# Minibinder design against a class I peptide chain release factor from Planctomycetia

Target sequence: MHPTELTDEKLLSECDVTRQRRSGPGGQHRNKVETAIRIEHRPTGVTGQASERRSQEENRKVALFRLRVELALKVRSSPEVTFEAPPSARWMNRVKGGKLAINPKHDDFPALLAEGLDRLHLAGWDHKAAAEQLQLSASQLIKFLKLEPVAFAMLNDYRDEHGLKPLS

Starting binder: MIKLGKYKIYFGTKEEKRAKKLYRKLLELVRENPDAFDEDGDGSISLSDFDVDDPDDAEIVEYLIRFFRNNPEAAREALRQ

This is the structural model for those sequences.
Amino acid sequence: MHPTELTDEKLLSECDVTRQRRSGPGGQHRNKVETAIRIEHRPTGVTGQASERRSQEENRKVALFRLRVELALKVRSSPEVTFEAPPSARWMNRVKGGKLAINPKHDDFPALLAEGLDRLHLAGWDHKAAAEQLQLSASQLIKFLKLEPVAFAMLNDYRDEHGLKPLS
Amino acid sequence: MIKLGKYKIYFGTKEEKRAKKLYRKLLELVRENPDAFDEDGDGSISLSDFDVDDPDDAEIVEYLIRFFRNNPEAAREALRQ
Repeated sequence: MHPTELTDEKLLSECDVTRQRRSGPGGQHRNKVETAIRIEHRPTGVTGQASERRSQEENRKVALFRLRVELALKVRSSPEVTFEAPPSARWMNRVKGGKLAINPKHDDFPALLAEGLDRLHLAGWDHKAAAEQLQLSASQLIKFLKLEPVAFAMLNDYRDEHGLKPLS
Repeated sequence: MIKLGKYKIYFGTKEEKRAKKLYRKLLELVRENPDAFDEDGDGSISLSDFDVDDPDDAEIVEYLIRFFRNNPEAAREALRQ
């Protein structure tokens, strides 16, 4: 199970949540507002943070979402899932006619991103093979990855390493 | 990617060779001091034990050290290969 799939309660039980001060010119601003939140996932060392909301509660929700996105990007789970295993129910519930419908701000997005990237990793970053296994067209997998530009960059980085032209 | 505990961690395609090199250096230091990351360890492994000039490499080292401080059992597991 990828960490992005844990409930908020279970994920937070594995995290250290701290209030943090934002640095600013002069240094004194570190003491004015302690609504900034940093969340570190202990088993992976991956972090997420937020400081732009008005309340600590809102920043915690944003920081947790950002943590899940970072987990999706940086952590490949070693599940007992083979390349031939069907996509998750979460994935299949959102696929219609080779298209995946998801708003990147939706709470399910990080787990879907992790699933897509895990499948790409299993396919040796052959996006056409991964798209077939995920029941998407190749162009739809590319469109999905572009919802998180870092994920799309990962694909093009692997293509460059293997002498392939970047996708656009 | 580097296996850290039960997960594989992506450091970036361009950083992969450097991250693996830094990780191997860390494991050498742990072999020389297997208790470095125990709860009562003295923090004998730090950034200064790595000859790094590049801020990105320093960030990788700091992450690896923090990971093993949070997960000391993983250091012993990694030595078993």

Nothing here was measured experimentally; all structures and binding outcomes are computational predictions.

## Round 1: T13I

The mutation T13I improved predicted binding relative to the starting design. In the binder's first helix, T13 had rested against target D157 and E161. Isoleucine kept both contacts and also reached target Y158, suggesting that a larger, nonpolar side chain suited this helical surface. Binder Y7, Y10 and K14 also gained contacts with target P43, W125 and D157, respectively. T13I was carried forward.

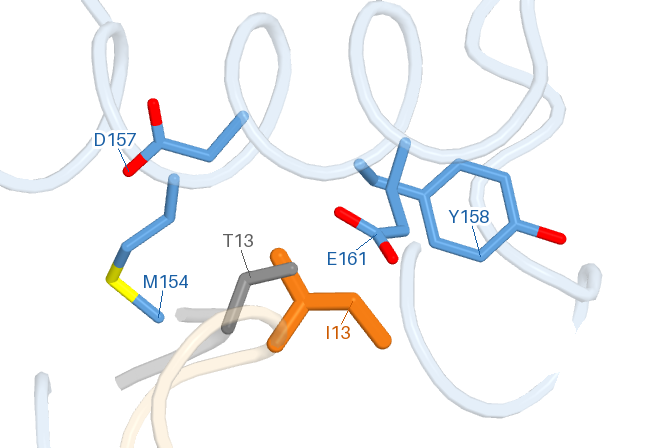
T13I beside target M154, D157, Y158 and E161, with the old side chain gray, the new one orange and target residues blue. Only one of the repeated predictions is pictured each time, with dashes for its possible hydrogen bonds; only those that persist from model to model count as bonds in the text.

## Round 2: Y7T

With Y7T, the binder was predicted to bind far less tightly than the best design so far. From the binder's second strand, Y7 had spanned target P3, P43, T44 and V75. Threonine retained T44 and V75 but lost both prolines. Aromatic rings pack well against proline, and threonine was probably too short to substitute. Y7 stayed.

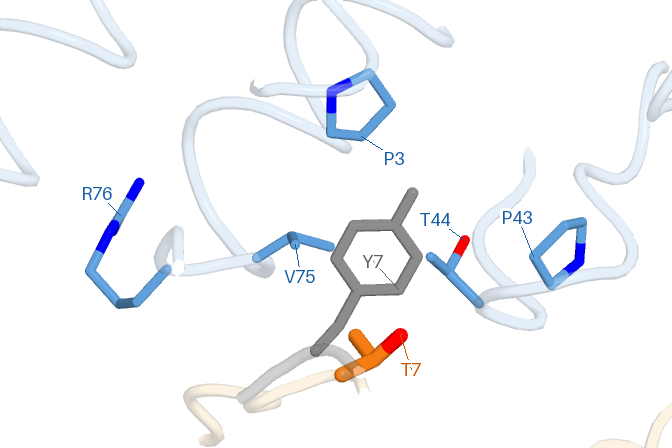
Y7T with target P3, P43, T44, V75 and R76.

## Round 3: I9G and K17R

When I9G and K17R were combined, computed binding deteriorated sharply. Binder I9, in the second strand, had only grazed target T44, K74 and V75, while K17, in the first helix, had made no consistent target contact. The mutant could not be placed reliably on the target. Glycine may have loosened the strand, but its effect could not be separated from that of K17R. Neither was kept.

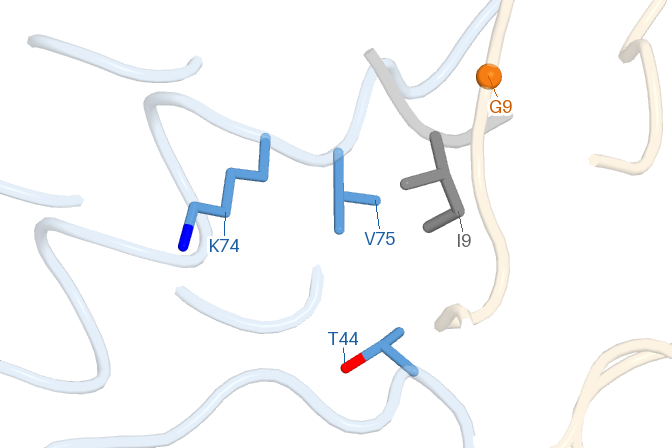
I9G with target T44, K74 and V75.

## Round 4: Y10F

Y10F in the binder strengthened predicted binding. This loop residue kept its backbone hydrogen bond to target K74 and its packing against W125 and M154, while trading packing on K74 for H121. Nearby, binder I13 gained target W125 and M154, and binder K14 gained target E161. Removing the hydroxyl plausibly let the ring and its neighbors settle more closely on this nonpolar patch. Y10F joined T13I.

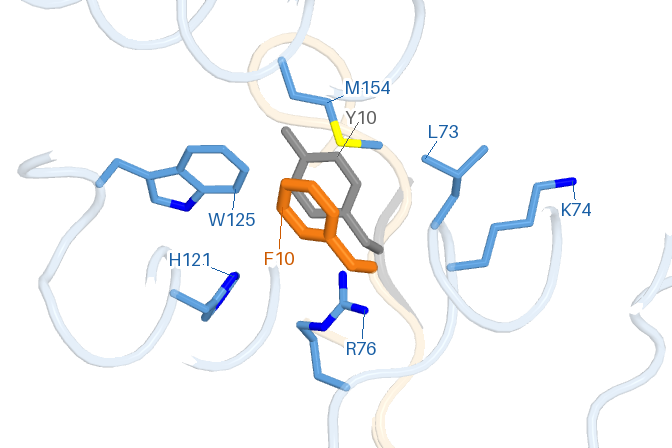
Y10F among target L73, K74, R76, H121, W125 and M154.

## Round 5: M1W

The mutation M1W weakened modelled binding relative to the best design so far. At the binder's N-terminus, methionine had lain against target R76 and H121. Tryptophan kept only H121, although binder F10 gained packing on target K74. A flexible chain may have bridged R76 and H121 more easily than a rigid ring. M1 was retained.

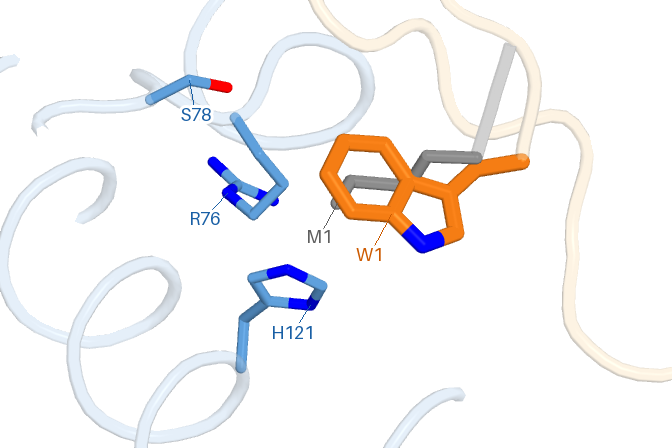
M1W with target R76, S78 and H121.

## Round 6: K8R

With K8R, the binder appeared in the prediction to bind about as tightly as before. Either residue at this second-strand position made a backbone hydrogen bond with target R76 and touched P79. Arginine added a hydrogen bond to the backbone of target S77, perhaps worth little in competition with water. The mutation was not adopted.

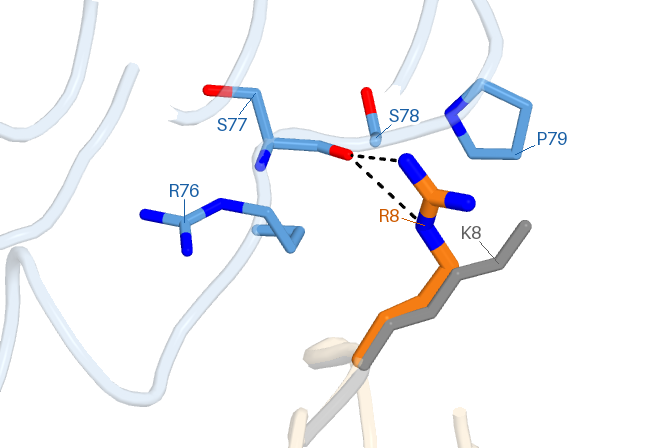
K8R alongside target R76, S77, S78 and P79.

## Round 7: K14R

After K14R, predicted binding held roughly steady. In the binder's first helix, K14 had leaned on target D157 and E161 and formed a salt bridge with D160. Arginine formed salt bridges with all of these acidic residues, but the cost of stripping water from the charges may have offset the gain. K14 stayed.

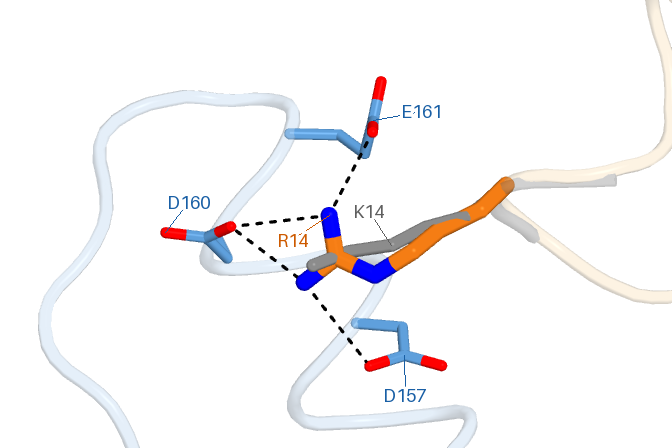
K14R with target D157, D160 and E161.

## Round 8: M1R and Y63Q

Together, M1R and Y63Q weakened computed binding. The binder's N-terminal arginine lost target R76 and only brushed H121, possibly because the two arginines repelled each other. In the second helix, Q63 preserved tyrosine's hydrogen bond to the target T44 backbone and its contact with G45, and added V46. Binder R66 gained target T47 but lost its salt bridge with E40. Either mutation could have been responsible, and both were dropped.

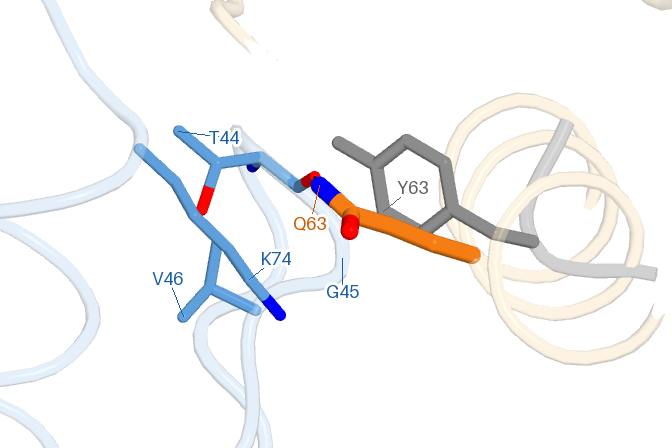
Y63Q with target T44, G45, V46 and K74.

## Round 9: K14H

For K14H, the binding prediction was essentially unchanged relative to the best design so far. Histidine still lay against target D157 and E161, replacing the D160 salt bridge with a hydrogen bond to E161, while binder I13 lost target M154. Taken with K14R, this suggested that the acidic patch accepted several polar partners. K14H was not carried forward.

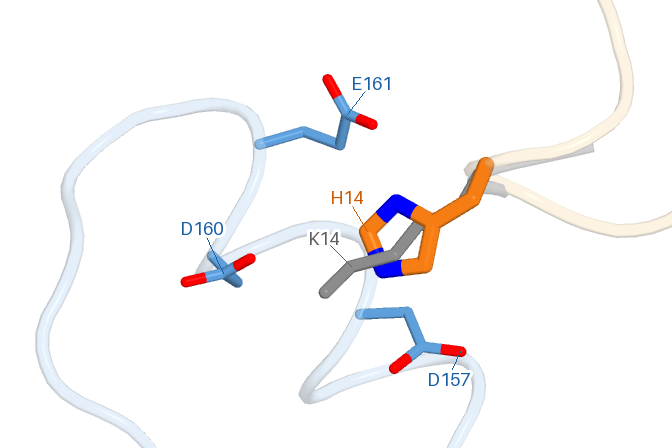
K14H beside target D157, D160 and E161.

## Round 10: F67D

With F67D, the binder was expected to bind far less tightly. In its second helix, F67 had covered target T44, whereas aspartate made only glancing contact with P43. Among other shifts, binder I13 lost target E161 and binder Y7 gained target H41. Replacing a large nonpolar ring with a short, charged group probably removed packing against the target loop and may have disturbed the binder's fold. F67 stayed.

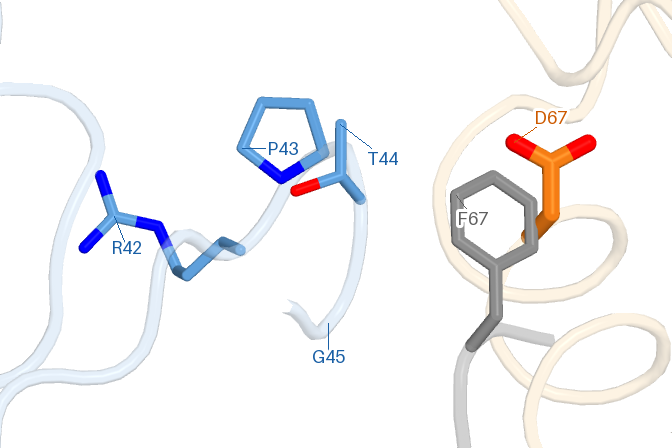
F67D with target R42, P43, T44 and G45.

## Round 11: K8N and N70V

When K8N and N70V were combined, predicted binding improved over the best design so far. Binder N8 kept the backbone hydrogen bond with target R76 but lost P79. In the second helix, V70 exchanged asparagine's hydrogen bond to target E40 for packing against R42. Binder F10 gained target R76, binder Y63 gained target K74, and binder R66 lost a hydrogen bond to the target G45 backbone.

Valine may have suited the hydrocarbon stem of R42, but neither mutation was tried alone, so the credit belonged to the pair. Both were carried forward.

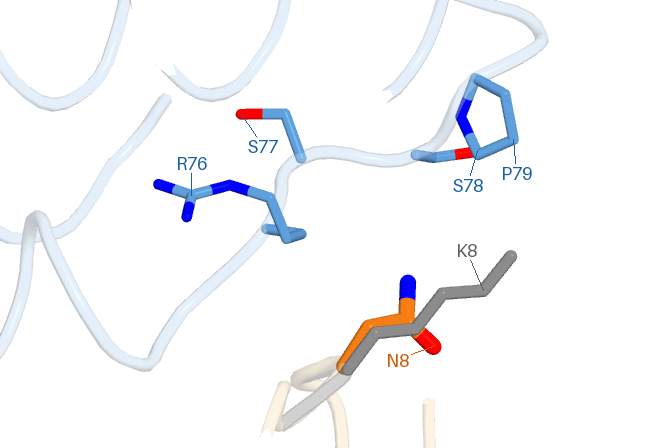
K8N alongside target R76, S77, S78 and P79.

## Round 12: Y7M

Y7M in the binder weakened modelled binding. Methionine held on to target P3, T44 and V75 but, like threonine earlier, missed P43. A long nonpolar chain apparently replaced only part of the broad surface that the ring offered. Y7 was retained.

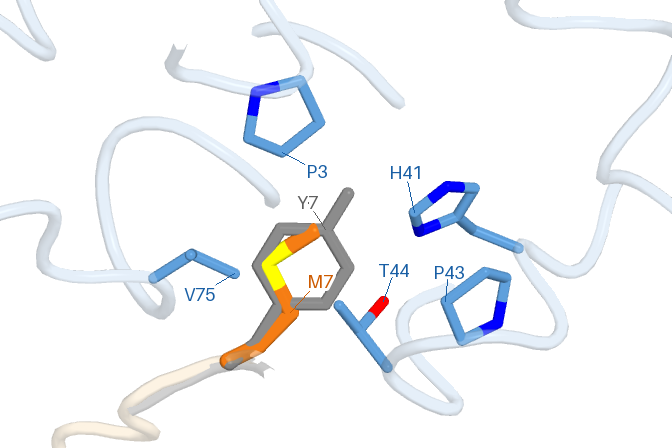
Y7M among target P3, H41, P43, T44 and V75.

## Round 13: L4Q

The mutation L4Q greatly weakened predicted binding relative to the best design so far. In the binder's first strand, L4 had merely skimmed target P43, and glutamine made no lasting target contact. Binder Y63 lost target K74, while binder K14 and R66 gained contacts with target D160 and G45. These small shifts did not explain so large a loss; leucine may have supported the binder's own fold. L4 stayed.

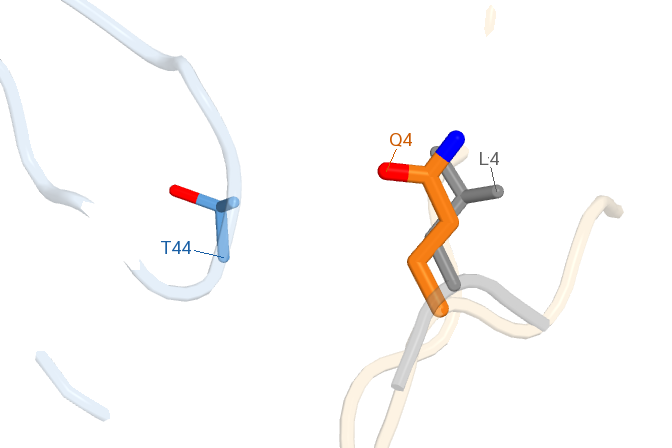
L4Q with target T44.

## Round 14: I13Y and V70Q

With I13Y and V70Q, the binder was predicted to bind much less tightly. Y13 hydrogen-bonded to target W125 and packed against W125, D157 and Y158, but lost M154 and E161. Binder Q70 contacted target E40 instead of R42. Binder F10 also lost target R76 and H121, and binder Y63 lost target K74. The bulky tyrosine may have displaced its neighbors, though V70Q could also have contributed. Neither was kept.

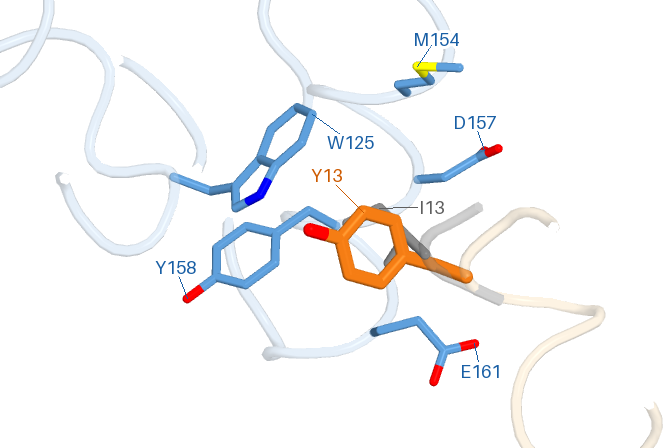
I13Y with target W125, M154, D157, Y158 and E161.

## Round 15: I13D

After I13D, computed binding deteriorated sharply. Aspartate still touched target Y158 and E161 but lost W125, M154 and D157, and placed its negative charge near that of E161. Binder Y63 again lost target K74. Reduced nonpolar packing and charge repulsion probably both mattered. I13 stayed.

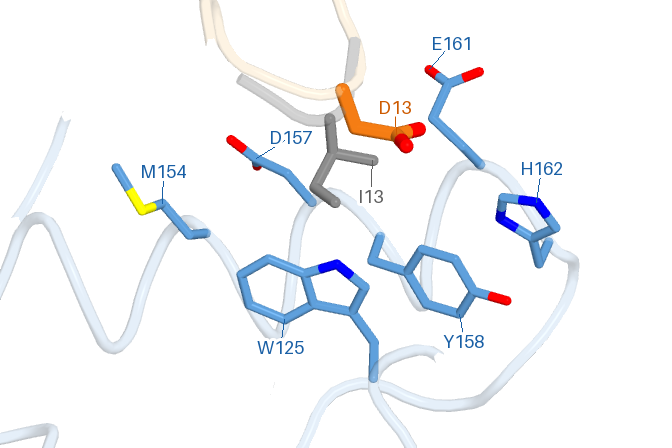
I13D among target W125, M154, D157, Y158, E161 and H162.

## Final design: K8N, Y10F, T13I and N70V

The best design overall came from round 11. It was predicted to bind far better than the starting design, and its interface was modelled with confidence.

Final binder: MIKLGKYNIFFGIKEEKRAKKLYRKLLELVRENPDAFDEDGDGSISLSDFDVDDPDDAEIVEYLIRFFRVNPEAAREALRQ

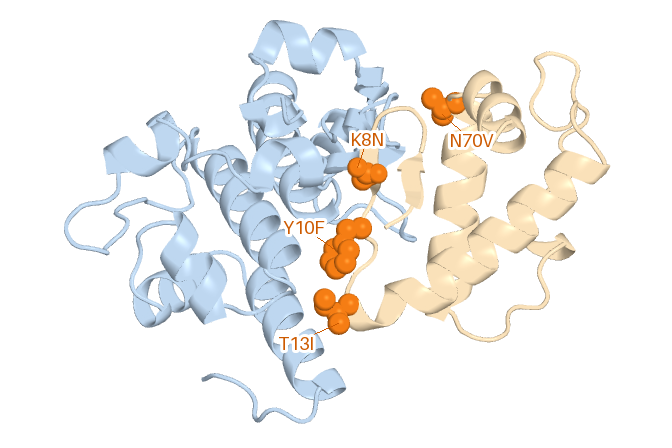
The final complex, with the target pale blue, the binder pale orange and side chains that differ from the start as orange spheres.

## What this target wants from a binder

The predictions favored nonpolar side chains against target W125, M154 and Y158, supplied by binder F10 and I13. Each improved the design as a single mutation. Aspartate at position 13 was strongly disfavored, as was tyrosine when paired with V70Q.

Around target P43 and T44, they favored the aromatic rings of binder Y7 and F67 over every replacement tried. Binder Y63 and N71 hydrogen-bonded to the backbone of this target loop, and binder R66 paired with target E40, though none was varied alone. Binder N8 and F10 made backbone hydrogen bonds with target R76 and K74. N8 was favored together with V70, which packed on target R42.

Binder position 14 accepted lysine, arginine or histidine beside target D157, D160 and E161, and added polar contacts there or at position 8 brought no clear predicted gain. Methionine was preferred to tryptophan at position 1. The predictions also favored keeping binder L4 and, less certainly, I9: although they hardly touched the target, both L4Q and the pairing of I9G with K17R brought large predicted losses.